The target is a DUF637 domain-containing protein from Bacillaceae, possibly just one domain of it: MANEELGTFGGWINAVGTIISALGSTPPIIEDSVAHNEWNLIGNVLQATGNAVEADVIEHFSLTKLGNEIQAVGNVTVIIGILMILNKDDGAELVISGNWIQALGASLAFVDELQSEFNVQRVLKINGYMLQAIGNSLQAIGGIYGLRNKEHEGKYINMTGSWIQATGAIISAIT

The starting design is a 65-residue minibinder: MSREELLKKAEEAAEKAEERVEEGVEEIEREFGGNPEVVEAAKIIYEGVREELERAIRILRRLRR

In silico complex, binder last:
Amino acid sequence: MANEELGTFGGWINAVGTIISALGSTPPIIEDSVAHNEWNLIGNVLQATGNAVEADVIEHFSLTKLGNEIQAVGNVTVIIGILMILNKDDGAELVISGNWIQALGASLAFVDELQSEFNVQRVLKINGYMLQAIGNSLQAIGGIYGLRNKEHEGKYINMTGSWIQATGAIISAIT
Amino acid sequence: MSREELLKKAEEAAEKAEERVEEGVEEIEREFGGNPEVVEAAKIIYEGVREELERAIRILRRLRR
């Protein structure tokens, strides 16, 4: 009972974090590079917290528990990369790796939910994790484009990925 | 926090995460050993995680020099 309420809270903290990151990654809203990174830092801190809570409330091993743990690790990896960028250091590769780790963590949870009996709640969970995996992958690809001197394209790929991730996180939070 | 201290803590955290990932492979086999398709998919995904963590550790070590 307390774990169910804590799990719902963790899901919404993650979703809020993804929305903050998506807003910071939307060039018409946030065009400044420092502001973009500051918003994304806050977003990833909330995501790390939410994903860690989601993992912690699952008492027994499951691919979903492990997937949430891996997502939190990915969030921390991105946080470190952002802190380096804000400190005028080379952090872009860490941000890319952290987004891939998040995508892989969401993919574990997706695989777990595919094994479950079909019902409306399971369909929503499958779609929620799938969209988060796709969204994080696009964020990683956007970062790669930035490293290859395609920053304009990379920003819009990252924006698209961020909103897909947020959509998936919201779907997960309502289930 | 100084740059050196941040990078040191980051490397230590990444190494602990890699240890956790290695433990996860054993947990997957223990918990899902009777469903080979799930075990195979999970192992492929976990290898991807391990590869990205090793890349992150290499980046951190390069930056600490």

The site is a mostly helical, largely hydrophobic face of the target, running from Phe61 and Leu63 at one end to Met84 and Leu94 at the other. Its polar residues include Glu69, Thr77, Asp89, Asp90, Glu93 and Ser97. The binder lays two helices, joined by a loop, along this face.

All structures and binding effects here come from computation, and none is an experimental result. Each variant is made from the incumbent, the best design so far, and compared with it. Replacements are always in the binder.

The first variant combines Ala56Gly and Leu63Met in helix 2. Ala56 grazes target Leu94, and the binder's Leu63 rests on target Met84. Predicted binding is weaker, and the model cannot place the variant with confidence. Glycine may loosen the helix, or flexible methionine may pack less well, but the two effects cannot be separated.

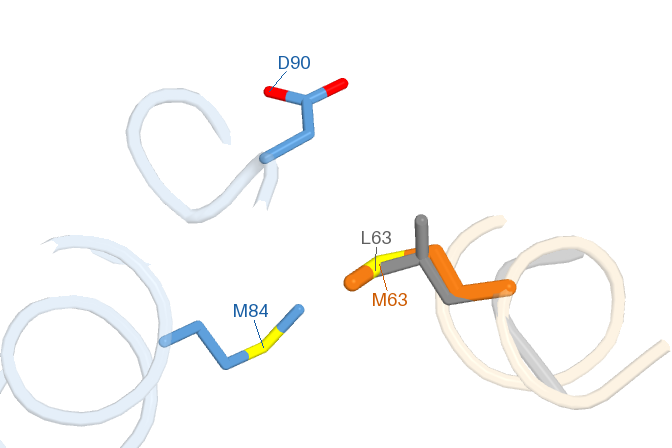
Leu63Met near target Met84 and Asp90, overlaid on the earlier design's pose, with the old side chain gray, the new one orange and target residues blue. Here and below, any dashes link polar atoms that lie close in one sampled model; a bond that most other predictions lack is treated as absent in the text.

Next come Ala10Arg, Glu31Asp, Val49Thr and Leu60Phe. On the target, Ala10 touches Ile80, Glu31 touches Phe61, Val49 sits against Ile70 and Leu104, and Leu60 meets Leu94. This variant is less likely to bind, by the model, and has no reliable pose. A large charged residue and a hydroxyl both land on hydrophobic patches, and either could be costly.

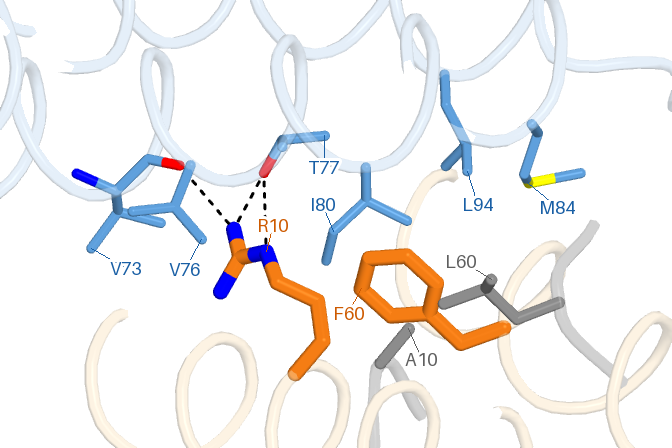
Ala10Arg and Leu60Phe with target Val73, Val76, Thr77, Ile80, Met84 and Leu94.

Ala42Val enlarges a helix 2 residue that lies against target Leu63. Predicted binding is about the same, so the incumbent stays. Valine keeps that contact and also reaches target Leu108, which suggests there is room here but little reward for filling it.

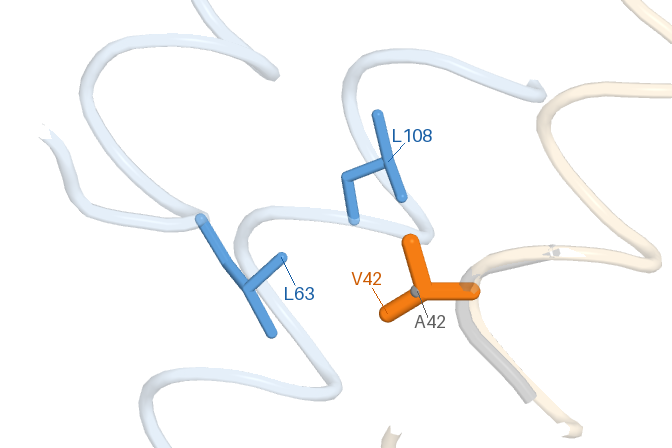
Ala42Val beside target Leu63 and Leu108.

Asn35Asp changes a loop residue that brushes target Gln115, while Tyr46Phe alters a helix 2 ring packed against target Leu66 and Leu108. The pair is level with the incumbent by the score and is not kept. Both positions hold their contacts, although binder Phe32 loses target Leu63. The tyrosine's hydroxyl appears dispensable.

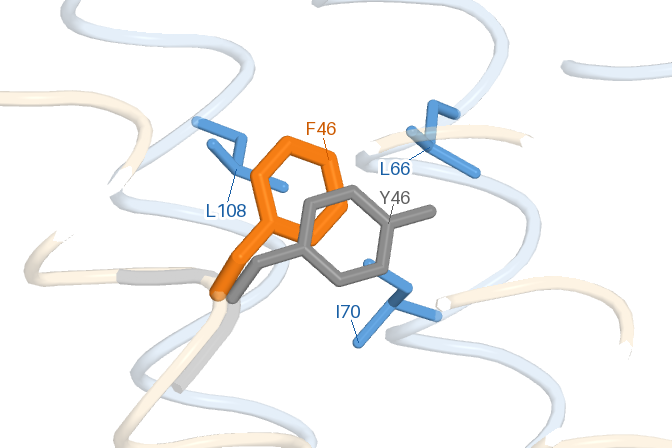
Tyr46Phe among target Leu66, Ile70 and Leu108.

The following variant carries Ala10Gly, Ala13Leu and Glu27Arg in helix 1, and Ile59Val in helix 2. Ala10 touches target Ile80, Ala13 has no consistent partner, Glu27 leans on target Phe61, and Ile59 lies against target Glu93 and Leu94. Predicted binding is much stronger, and all four pass into the new incumbent.

Leu13 now reaches target Val76, while Gly10 only skims Ile80. Arg27 and Val59 keep their predecessors' partners, and binder Arg62 gains a salt bridge to target Asp90. The added hydrophobic packing and ion pair are plausible reasons, though no single replacement can take the credit.

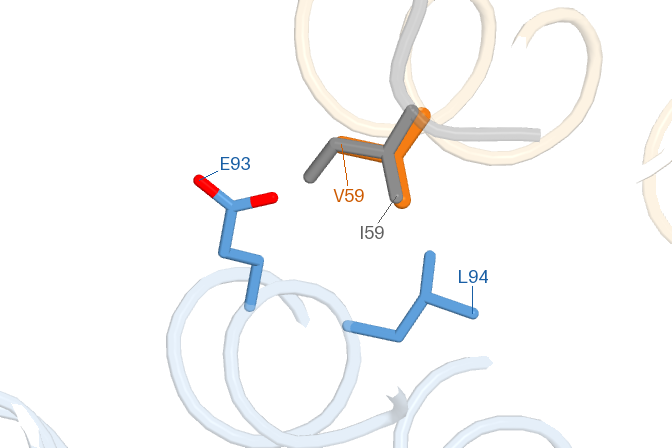
Ile59Val next to target Glu93 and Leu94.

Arg20His replaces the helix 1 residue that forms a salt bridge with target Glu69. The modelled interface deteriorates. Histidine still hydrogen-bonds to Glu69, but it is shorter and mostly uncharged, so it is probably a poorer partner for the carboxylate. Elsewhere, binder Leu13 loses target Val76 and binder Ala41 picks up target Val111.

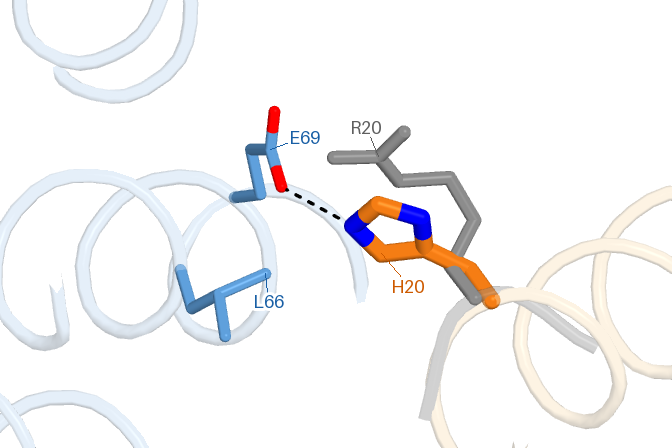
Arg20His with target Leu66 and Glu69.

Leu6Met, Ala17Phe, Gly24Phe and Glu52Leu arrive together. Leu6 touches target Leu83, Ala17 touches target Val73, and Gly24 lies just within reach of target Phe61 and Leu66. Glu52, in helix 2, hydrogen-bonds to target Ser97 and lies along Trp100 and Ile101. The result is far inferior by the score, with no dependable placement. Two phenyl rings in place of tiny residues could push helix 1 off the surface, and leucine cannot make the Ser97 bond.

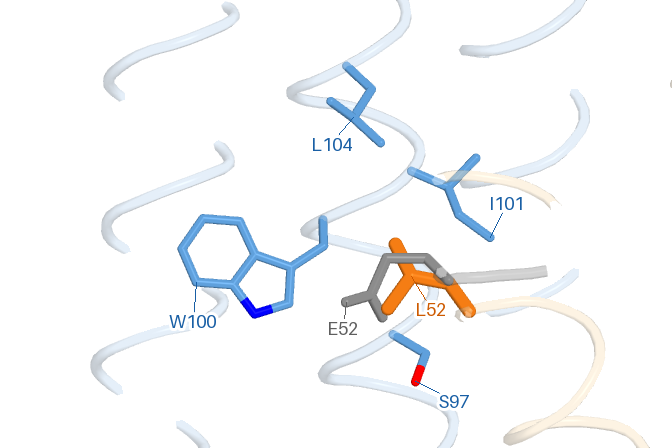
Glu52Leu facing target Ser97, Trp100, Ile101 and Leu104.

Another set is Arg20Lys, Val49Ser, Arg55Thr and Leu63Tyr. Arg20 pairs with target Glu69, Val49 contacts target Ile70 and Leu104, Arg55 grazes target Ser97, and the binder's Leu63 rests on target Met84 and Asp90. Predicted binding is much weaker, and the pose is uncertain. Lysine at least preserves the charge, so suspicion falls more on serine in a greasy patch or on the bulky tyrosine, without settling on either.

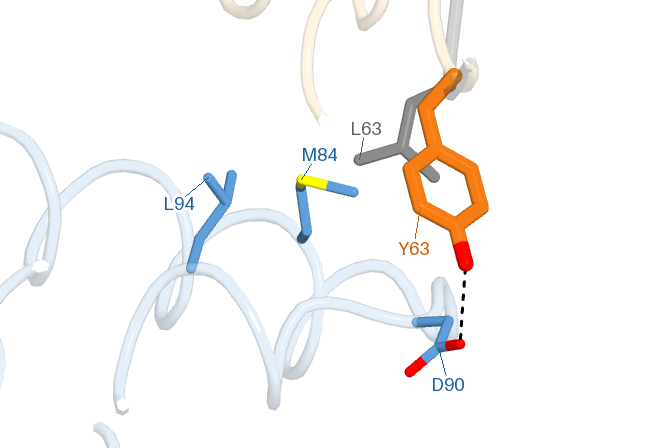
Leu63Tyr near target Met84, Asp90 and Leu94.

Arg27Asp and Ala42Gly shorten side chains that touch target Phe61 and Leu63, respectively. By the model, this variant is less likely to bind. Asp27 still meets Phe61, but Gly42 loses Leu63 and only brushes target Leu108. With alanine and valine both acceptable at 42, some side chain may be needed there, although the charge reversal at 27 could also contribute.

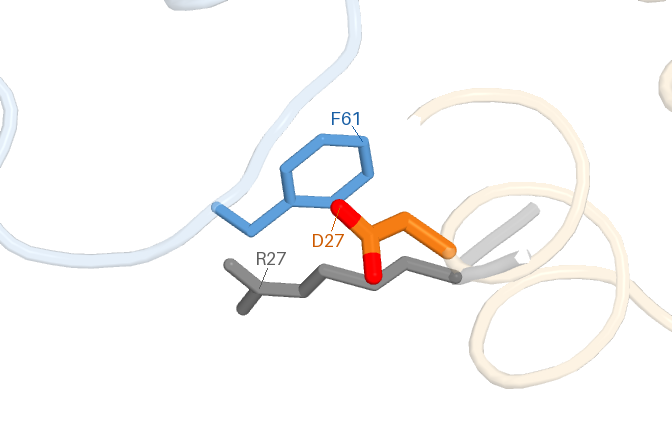
Arg27Asp beside target Phe61.

Glu52Ile, on its own, changes the residue that bonds to target Ser97 and packs along Trp100 and Ile101. The modelled interface deteriorates sharply, and no trustworthy pose remains. Here the cost belongs to one position. Glutamate probably suits it because its methylenes can lie against nonpolar side chains while its tip accepts a hydrogen bond. Isoleucine, like the earlier leucine, offers only the nonpolar part.

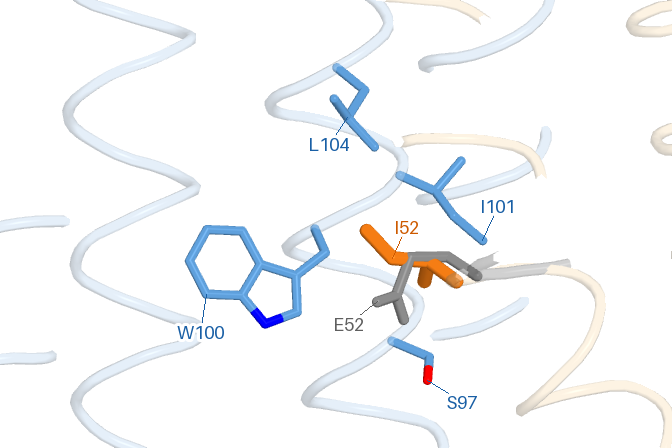
Glu52Ile overlaid on the earlier design's pose, with target Ser97, Trp100, Ile101 and Leu104.

Leu7Met and Tyr46Gln alter one contact on each helix: Leu7 with target Met84, and Tyr46 with target Leu66 and Leu108. The variant is inferior by the score. Met7 retains its partner, but Gln46 hardly reaches either leucine, and the bridge from binder Arg62 to target Asp90 disappears. Given that phenylalanine is tolerated at 46, the missing ring is a likely cause.

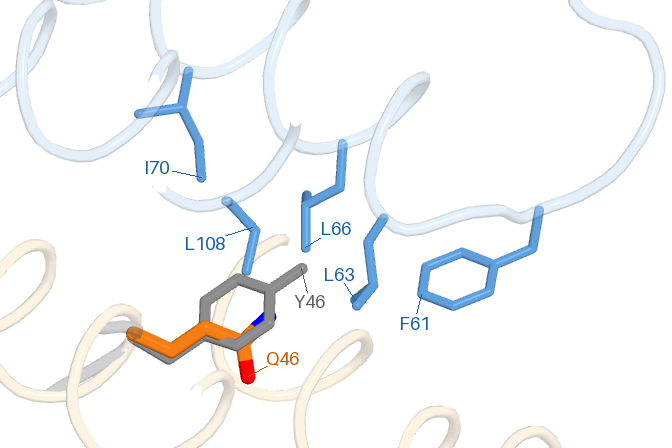
Tyr46Gln with target Phe61, Leu63, Leu66, Ile70 and Leu108.

Gly48Trp and Arg55Tyr put aromatic rings on helix 2, where the old residues make only glancing contact with target Leu104 and Ser97, respectively. The variant is far less likely to bind, by the model, which finds no convincing arrangement for it. Light contact need not mean free space, and tryptophan may simply not fit where glycine lets the helix approach closely. The tyrosine could share the blame.

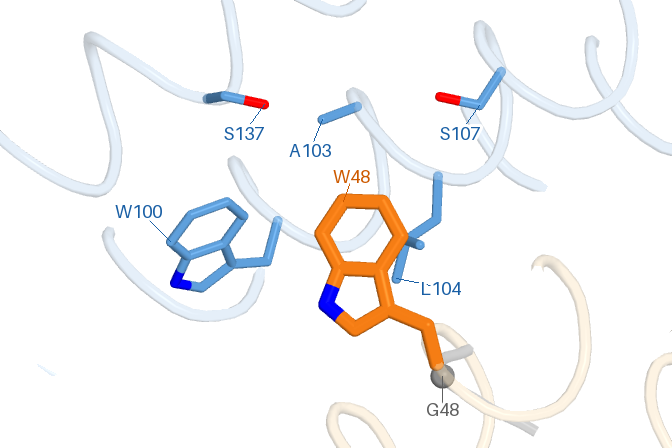
Gly48Trp overlaid on the earlier design's pose, near target Trp100, Ala103, Leu104, Ser107 and Ser137.

Ala56Val adds two methyl groups to a helix 2 residue that only skims target Thr77 and Leu94. The modelled interface improves greatly, making this the incumbent. Val56 packs against Thr77, and binder Leu13 now touches target Val73 as well as Val76. Valine seems to fill a small gap that alanine leaves open, which also fits the poor showing of the variant with glycine here.

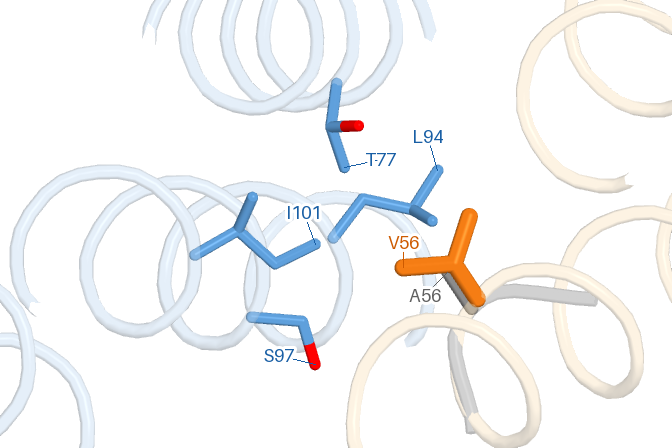
Ala56Val among target Thr77, Leu94, Ser97 and Ile101.

Then come Leu13Ala, Ala17Ile, Ala41Arg and Arg62Tyr. On the target, Leu13 covers Val73 and Val76, Ala17 touches Val73, Ala41 touches Val111, and Arg62 bridges to Asp90 and Glu93. Predicted binding is far weaker. Ile17 and Arg41 keep their partners, but Ala13 and Tyr62 have no stable contact.

Binder Arg3 gains packing on target Asp89 and binder Tyr46 on target Ile70, while binder Phe32 loses target Gln115. The lost leucine packing and salt bridges offer the simplest explanation, though their shares are unknown.

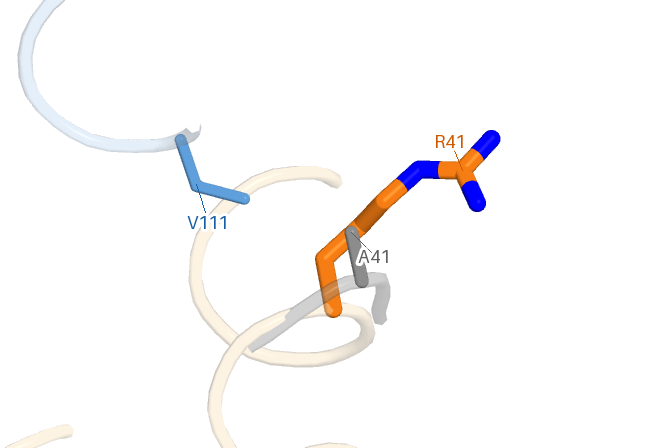
Ala41Arg next to target Val111.

Arg20Asn, Ala41Tyr, Glu52Tyr and Arg62Asn are tried as a group. Arg20 lies on target Leu66 and pairs with Glu69, Ala41 meets target Val111, Glu52 engages target Ser97, Trp100 and Ile101, and Arg62 pairs with target Asp90 and Glu93. This variant is much inferior by the score and cannot be positioned reliably. Removing three charged anchors at once probably accounts for it, and tyrosine's hydroxyl, on a long rigid ring, may be unable to stand in for the glutamate.

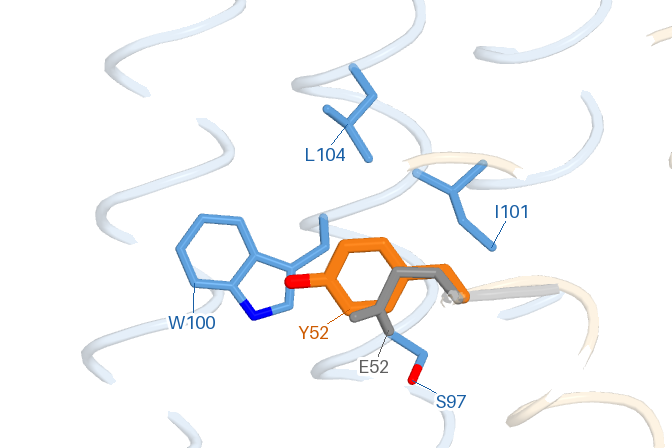
Glu52Tyr overlaid on the earlier design's pose, with target Ser97, Trp100, Ile101 and Leu104.

Gly33Pro changes a loop residue with no lasting target contact. Predicted binding is essentially unchanged, and the incumbent stands. Proline makes no steady contact either, and the loop apparently accommodates its rigidity.

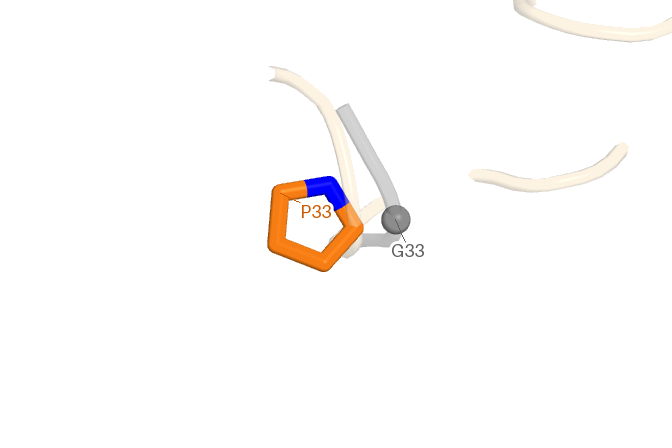
Gly33Pro, with no target residue near enough to draw.

Ala14Asn in helix 1 is paired with Gly34Asn in the loop, and neither old residue consistently touches the target. The variant is more likely to bind, by the model, and both replacements are kept. Asn14 hydrogen-bonds to target Thr77, while Asn34 stays out of contact. An amide meeting a hydroxyl in a mostly nonpolar stretch is the likelier source of the gain, but an effect on the loop cannot be excluded.

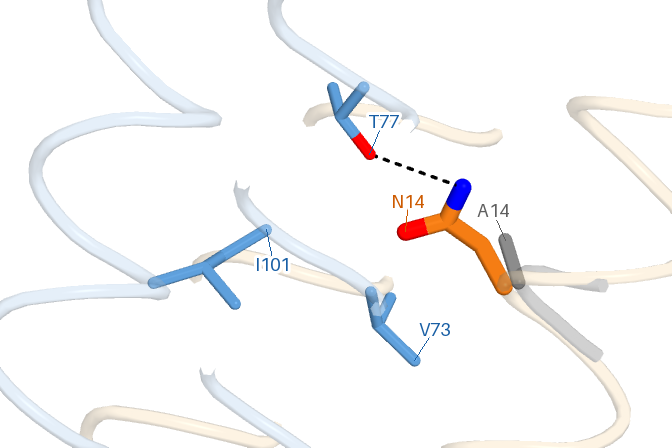
Ala14Asn with target Val73, Thr77 and Ile101.

That variant is the best overall, with a confidently modelled interface and much stronger predicted binding than the starting design. It carries Ala10Gly, Ala13Leu, Ala14Asn, Glu27Arg, Gly34Asn, Ala56Val and Ile59Val.

Its sequence is: MSREELLKKGEELNEKAEERVEEGVERIEREFGNNPEVVEAAKIIYEGVREELERVIRVLRRLRR

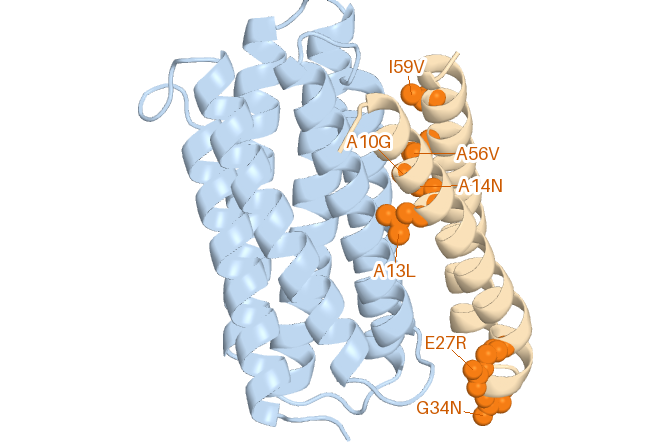
The final complex, with the target pale blue, the binder pale orange and side chains that differ from the start as orange spheres.

For this target, the predictions favor closely fitted hydrophobic packing held by a few polar anchors. Single replacements give the clearest evidence for three binder positions: valine at 56 against target Thr77, glutamate at 52 reaching target Ser97 past Trp100 and Ile101, and arginine at 20 paired with target Glu69.

Combined replacements suggest leucine at 13 over target Val73 and Val76, asparagine at 14 for target Thr77, and arginine at 62 for target Asp90 and Glu93. They also point to an aromatic ring at 46 against target Leu66 and Leu108, and a nonpolar residue at 49 against target Ile70 and Leu104. Alanine and valine both serve at 42, and the loop tolerates some change.

The predictions disfavor giving up the charged anchors, above all swapping Glu52 for a hydrophobic residue. Less certainly, they argue against polar side chains at 46 and 49, glycine at 42 or 56, and large residues at the tight positions 10, 17, 24 and 48.